Interviewer: The target is a bacterial SCP orthologue domain-containing protein: MTDPLDAWLDGGAAPPRSVIKEAVKESLAALAETAPGHSVEVRVVPYAAIQCIEGPRHTRGTPPNTVECDARTWLGLATGRLNWTDAVRSGTVSASGSRAAEVADHLPLR

The starting nanobody, numbered sequentially along its chain, is: DVQLVESGGGLVQPGGSLRLSCAASGFSLRFSSLGWFRQAPGKEREFIGAIGRINDKTYYADSEQGRFTISRDNSKNTLYLQMNSLRPEDTAVYYCAKLPIFERDLFRPEDYEYWGQGTLVTVSS

Here is the predicted structure of the unmutated complex.
Amino acid sequence: MTDPLDAWLDGGAAPPRSVIKEAVKESLAALAETAPGHSVEVRVVPYAAIQCIEGPRHTRGTPPNTVECDARTWLGLATGRLNWTDAVRSGTVSASGSRAAEVADHLPLR
Amino acid sequence: DVQLVESGGGLVQPGGSLRLSCAASGFSLRFSSLGWFRQAPGKEREFIGAIGRINDKTYYADSEQGRFTISRDNSKNTLYLQMNSLRPEDTAVYYCAKLPIFERDLFRPEDYEYWGQGTLVTVSS
């Protein structure tokens, strides 16, 4: 048996969407377990989003703290195949708000 | 198409060791909470231990007293149970199971959503 994500994340064919969706949801749950809170929203489009990291909720009139990326990028970060700084610099991760980069303190998840 | 398949059961002498495998398909076990259970003849299914989704943290039933170790190999999509110092009372069918994302109670078999078919372990002279 091989991890169904590995071929895809290493440049090969995508697994079924149900496999991708489950992995996104489970990895976001893992992030929320290690960094519980409501200060940063991580969106893995189009599958799921979660809030994480201790601190105040977004206050009206201030920029929200958001991280947005696709599933392949997110799972690449979560597994340690991608570097956060490189992904933000190249635009494959959209990080907005002064605290969004704190997500990187909890990566990789495995 | 979630599947879990246990293997590695067999006959072993008291004091012996055995490693069980649980091969996963239809999902990546990398971020999942998974558990090991056993059922001896005429008894209810009993929690052995589990691995959580954070930092590979493991949990064990007090009755195991450090004899068993749970691990996973993400590259092989496989969960393991290493059993040492086996006793005749360890004779049972051993099952792996997958916990749903929402569930945090690792100990209750009724909270697990997907189960393997089981592998028989017999500890006898």

Designer: All structures and substitution effects here are inferred from computed predictions, not measured.

Interviewer: I101H changes the binder's Ile101, in CDR3, which rests against target Lys25 and Glu26. Is this variant a poorer binder than the starting design?

Designer: No, it is predicted to be a better one, and becomes the parent, the design we build on. His101 keeps both contacts, and binder Phe31 gains one with target Thr79. A polar ring may suit these charged neighbours better than isoleucine does.

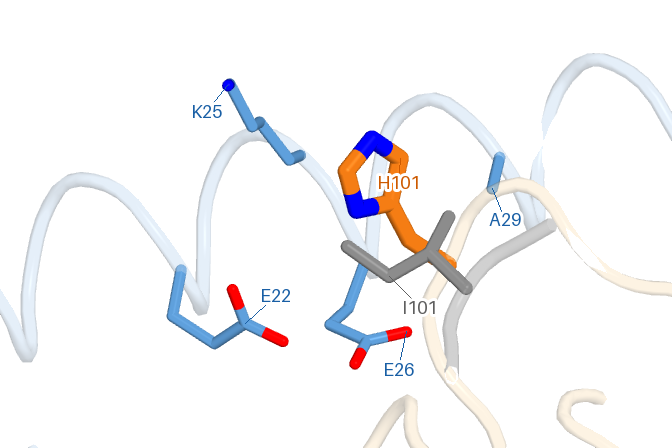
I101H, with the old side chain gray, the new one orange, and target Glu22, Lys25, Glu26 and Ala29 blue. The close-ups each come from a single predicted structure, whose polar contacts are dashed; the text goes by what most predictions agree on, which may be fewer bonds.

Interviewer: H101K replaces that histidine beside target Lys25 and Glu26. I claim it binds better than the parent. Agree or disagree?

Designer: Disagree; it is predicted to bind far worse, so histidine stays. No reliable binding arrangement emerges, though repulsion from target Lys25 is a plausible cause.

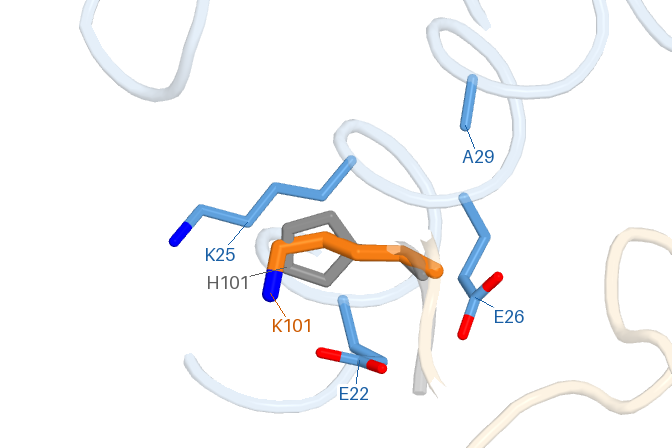
H101K with target Glu22, Lys25, Glu26 and Ala29.

Interviewer: R53N/I54Y alters CDR2. Binder Arg53 forms salt bridges with target Glu26 and Glu33 and lies across Ala29 and Ala30; binder Ile54 also touches that Ala30. Would this design bind less well?

Designer: Yes, far less well by prediction, and the parent stands. The complex is too uncertain to read. Asparagine cannot replace arginine's charge or reach, but the bulky tyrosine may share the blame.

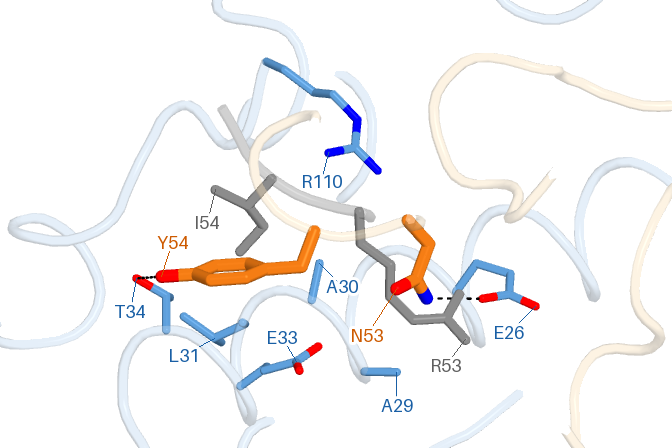
R53N/I54Y with target residues including Glu26, Ala29, Ala30 and Glu33.

Interviewer: In CDR1, Phe31 sits among target Glu26, Ser27, Ala78, Thr79 and Leu109. Would you expect F31L to destabilise the complex?

Designer: Yes, it is likely to be greatly destabilised, so we keep phenylalanine. The variant cannot be placed with confidence. Leucine is also hydrophobic, so the ring's size and flat shape probably matter here.

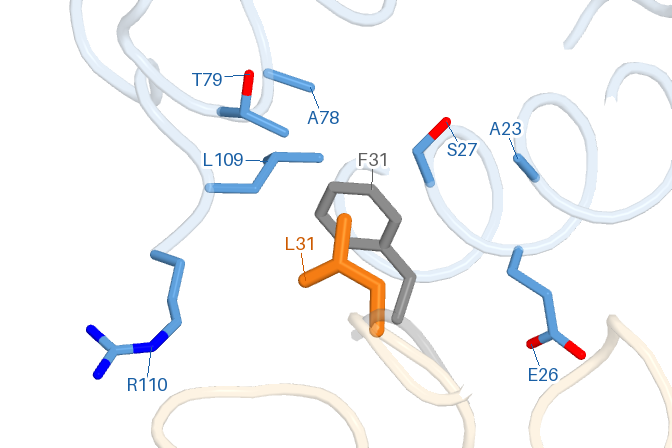
F31L with target residues including Glu26, Ser27, Ala78, Thr79 and Leu109.

Interviewer: Binder Ser28 hydrogen-bonds to target Asp3 and touches Pro4 and Leu5. Binder Arg30 pairs with target Asp3 and Asp6, though close to the positive Arg81. Would ordering S28T/R30N give me a better binder?

Designer: No, the prediction is a much worse one, with no dependable docking, and neither change is kept. Losing the charge that matches those aspartates could explain it, as could threonine's added methyl.

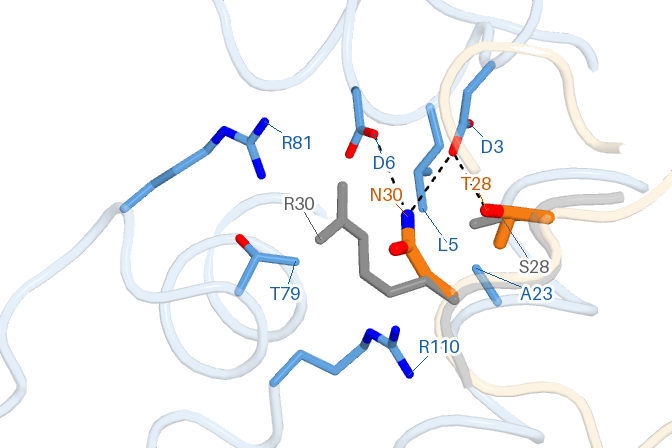
S28T/R30N with target residues including Asp3, Leu5, Asp6 and Arg81.

Interviewer: R104K changes a CDR3 arginine that only grazes target Ala32. Is this a poorer binder than the parent?

Designer: No, it is modelled as a better binder, and Lys104 joins His101 in the parent. The lysine has no lasting target contact, and binder Ala23 loses touch with target Met1. The contacts do not explain the gain.

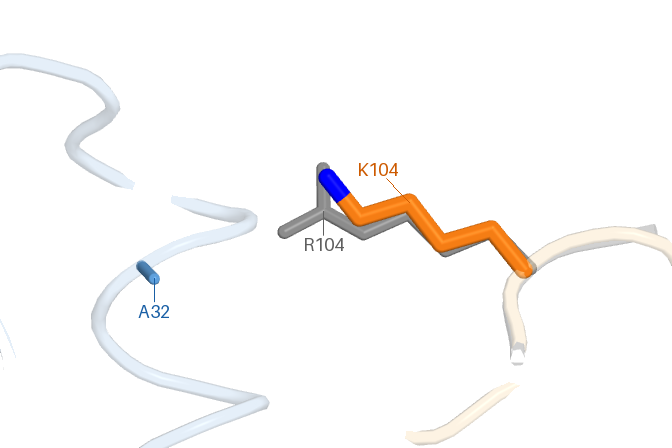
R104K with target Ala32.

Interviewer: L99Y enlarges a CDR3 leucine that just brushes target Glu26. My claim is that it beats the parent. Do you agree?

Designer: I disagree; predicted binding is worse, and leucine stays. Tyr99 still hardly meets the target. Binder Lys98 and His101 lose packing against target Glu22 and Glu26, respectively. Target Glu33 gains contact with binder Ile54 but also has the like-charged binder Glu103 nearby. The larger ring may shift the loop.

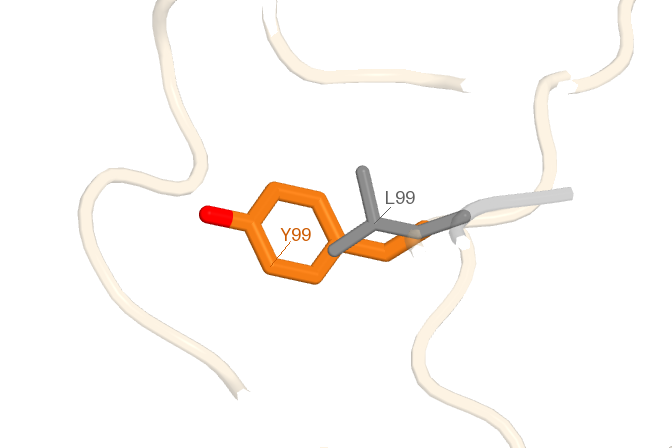
L99Y, with no target residue near enough to draw.

Interviewer: H101R puts arginine where histidine meets target Lys25 and Glu26. Would it bind less well than the parent?

Designer: Yes, it is expected to bind far less well, and is dropped. Arg101 touches both residues but brings its charge close to target Lys25, while binder Lys98 loses packing on target Glu22. Together with the lysine result, this suggests that position 101 tolerates long, positive side chains poorly.

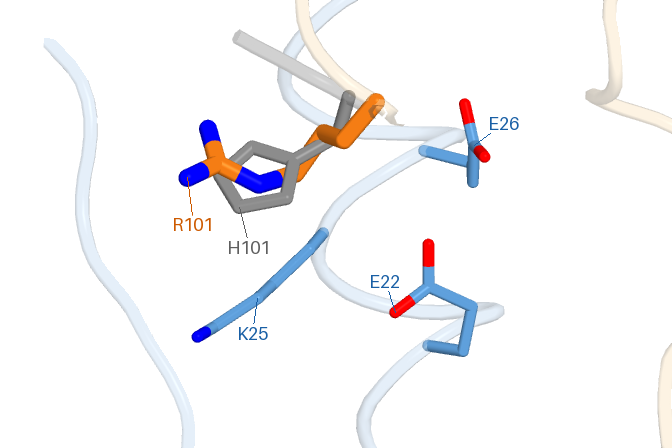
H101R with target Glu22, Lys25 and Glu26.

Interviewer: R30L/H101I removes the arginine that bridges target Asp3 and Asp6 and touches Thr79, and restores isoleucine beside target Lys25 and Glu26. Would you expect a less stable complex?

Designer: Yes, the modelled complex is much less stable, so the parent holds. Leu30 lies against target Asp3, Leu5 and Asp6, with a backbone hydrogen bond to Arg110, but cannot form salt bridges. Target Glu26 gains a hydrogen bond from binder Ser32 yet loses its bridge to binder Arg53. Lost charge pairing probably hurts, but isoleucine already ranks below histidine at 101, so both substitutions may contribute.

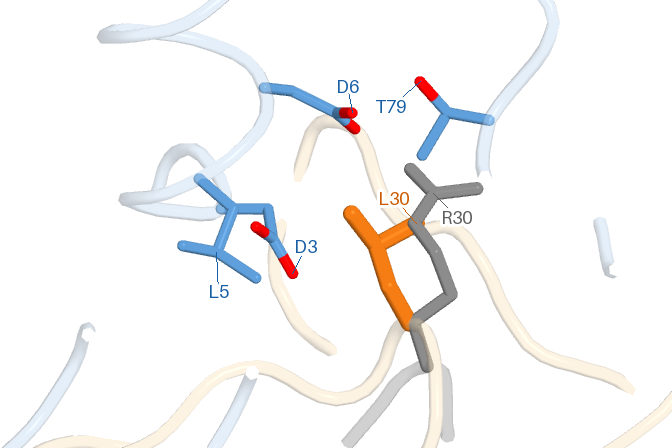
R30L with target Asp3, Leu5, Asp6 and Thr79.

Interviewer: Binder Ile54 leans on target Ala30. Would ordering I54K get me a better binder than I have now?

Designer: No, an equivalent one by prediction, so isoleucine remains. Lys54 hydrogen-bonds to the backbone of target Glu33 and touches Thr34, while binder Arg30 gains contact with target Arg110. These may simply offset the lost nonpolar contact.

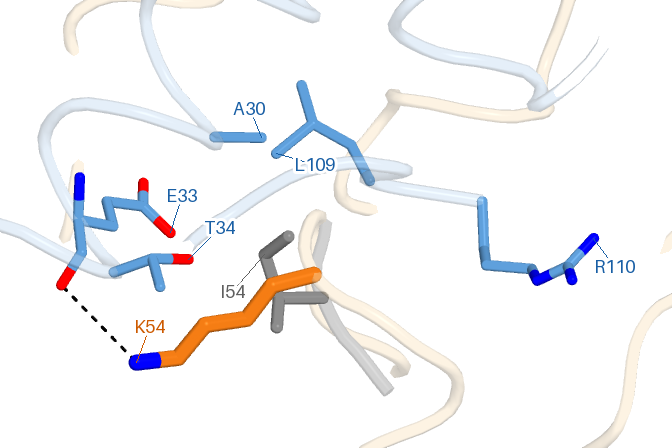
I54K with target Ala30, Glu33, Thr34, Leu109 and Arg110.

Interviewer: G52E/L99H changes CDR2's Gly52, which has no consistent target contact, and binder Leu99, at the fringe of target Glu26. Is this a poorer binder?

Designer: Yes, far poorer as computed, and it is set aside. Neither new residue engages the target appreciably. However, binder Phe31 loses target Ala78 and Thr79, and binder Arg53 loses target Ala29. Either substitution might disturb the support beneath the binding loops.

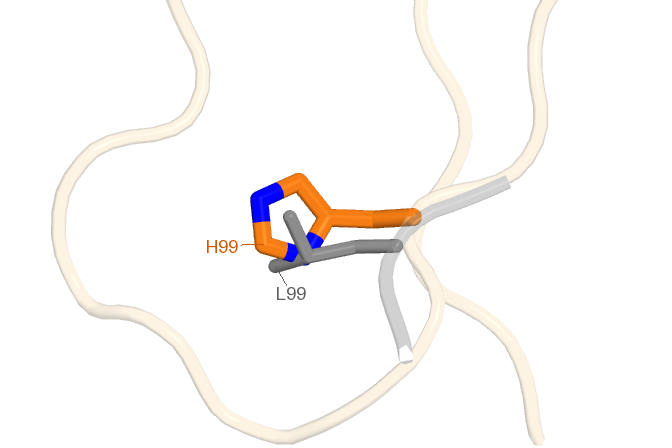
L99H, with no target residue within drawing range.

Interviewer: S32Y replaces a CDR1 serine that only skims target Glu26. Suppose I claim it improves on the parent. Agree or disagree?

Designer: Disagree; binding is predicted to be far worse, and serine stays. There is no trustworthy pose to inspect, but tyrosine may be too large for this spot.

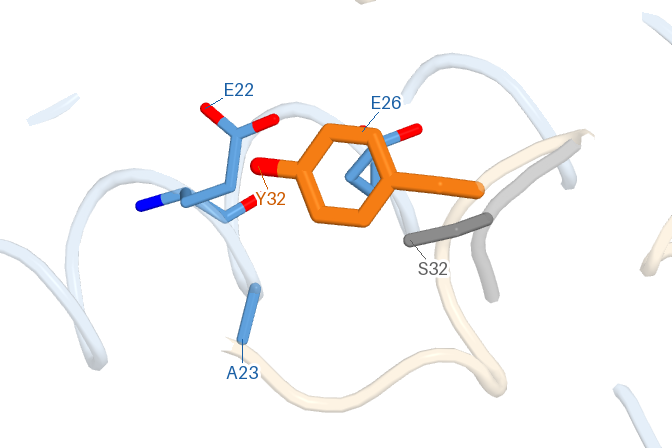
S32Y laid onto the parent's pose, with target Glu22, Ala23 and Glu26.

Interviewer: F27I/H101P changes CDR1's Phe27, in marginal contact with target Pro4 and Val19, and the histidine against target Lys25 and Glu26. Would it bind less well?

Designer: No, it is predicted to bind better, and becomes the parent. Ile27 meets target Glu22, Pro101 keeps histidine's contacts, and binder Phe102 now settles against target Leu28, Ala29 and Ile50. Proline restricts the backbone and may hold its neighbour in place, but neither substitution is tested alone, so the credit cannot be divided.

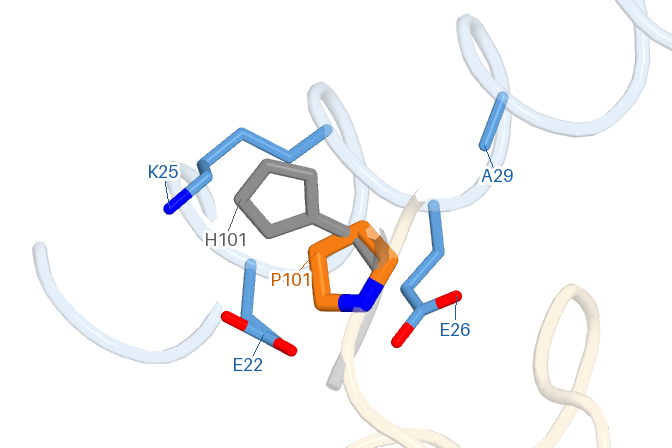
H101P with target Glu22, Lys25, Glu26 and Ala29.

Interviewer: In this parent, binder Ser32 still scarcely reaches target Glu26. Would you expect S32F to destabilise the complex?

Designer: Yes, the predicted loss is large, so serine is retained. Phe32 does contact target Glu26, and binder Arg30 gains a hydrogen bond to the backbone of target Arg110. But binder Ser28, Phe31 and Pro101 lose target Pro4, Thr79 and Lys25, respectively. An aromatic ring here may wedge the surfaces apart, which also fits the tyrosine result.

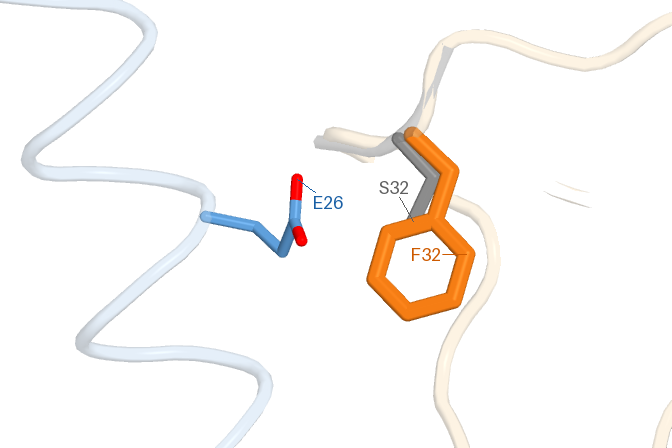
S32F with target Glu26.

Interviewer: Binder Phe102 covers target Leu28, Ala29 and Ile50. Would ordering F102L give me a better binder?

Designer: No, it is expected to be worse, and the parent is unchanged. Of those target residues, Leu102 reaches only Ala29. The smaller side chain seems unable to span this hydrophobic patch.

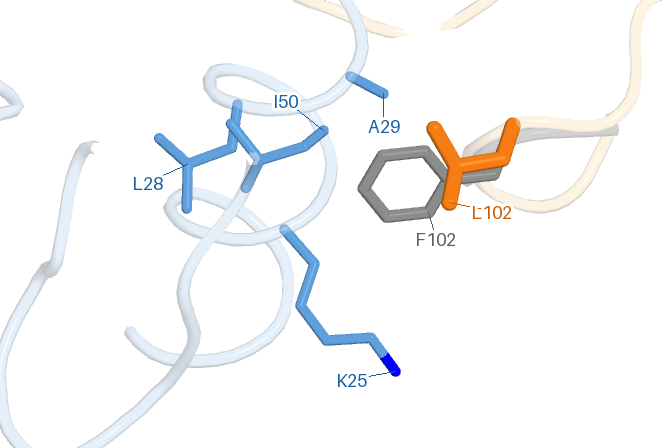
F102L with target Lys25, Leu28, Ala29 and Ile50.

Interviewer: S28G removes the side chain of the serine that hydrogen-bonds to target Asp3 and touches Pro4 and Leu5. Is this a poorer binder than the parent?

Designer: Yes, much poorer in the prediction, so it is not kept. Gly28 makes only faint contact with target Asp3 and Pro4. Losing the hydrogen bond and packing probably loosens CDR1, and glycine's flexibility may add to that.

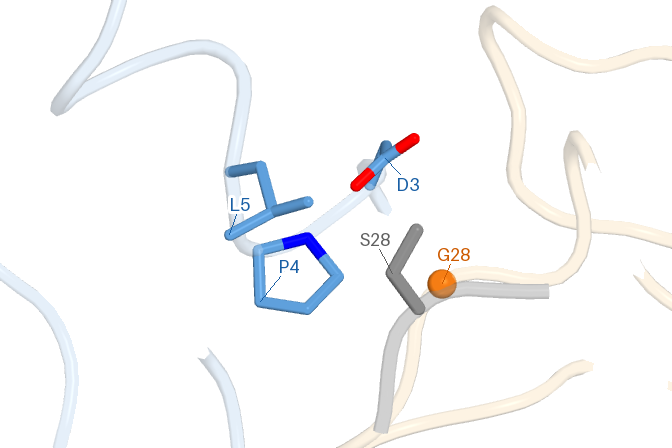
S28G with target Asp3, Pro4 and Leu5.

Interviewer: Which design ranks highest overall?

Designer: The one carrying F27I/I101P/R104K relative to the start. It has a confidently modelled interface and is predicted to bind far better than the starting nanobody.

Its sequence is: DVQLVESGGGLVQPGGSLRLSCAASGISLRFSSLGWFRQAPGKEREFIGAIGRINDKTYYADSEQGRFTISRDNSKNTLYLQMNSLRPEDTAVYYCAKLPPFEKDLFRPEDYEYWGQGTLVTVSS

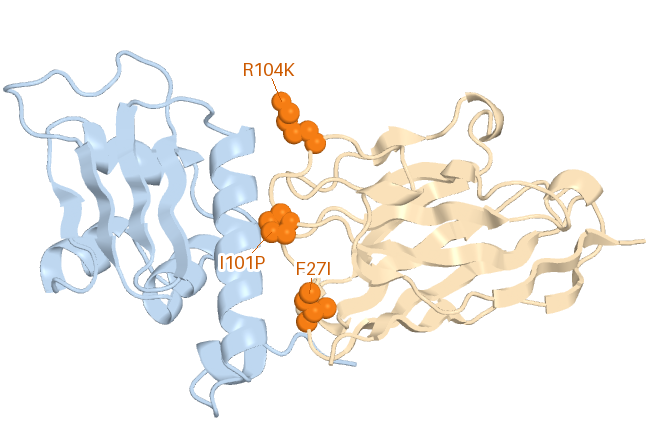
The whole final complex, with the target pale blue, the binder pale orange and the side chains that differ from the start as orange spheres.

Interviewer: What does this target want from a binder?

Designer: The predictions favor positive side chains facing its acidic residues: binder Arg30 at target Asp3 and Asp6, binder Arg53 at target Glu26 and Glu33, and binder Lys98 at target Glu22 and Glu26. That rests partly on contacts, since those arginines change only alongside other residues and Lys98 is never varied.

Single substitutions support serine at binder position 28, hydrogen-bonded to target Asp3, and phenylalanine over leucine at 31 and 102, where each ring spans several target residues. Binder Ile27 and Pro101 are favored as a pair, and Lys104 for no evident reason, while position 54 accepts isoleucine or lysine.

The predictions disfavor lysine or arginine at binder position 101, beside target Lys25, aromatic bulk at 32, and tyrosine at 99. Positive charge appears to help only in particular places, and a larger side chain can cost more at neighbouring positions than it gains at its own.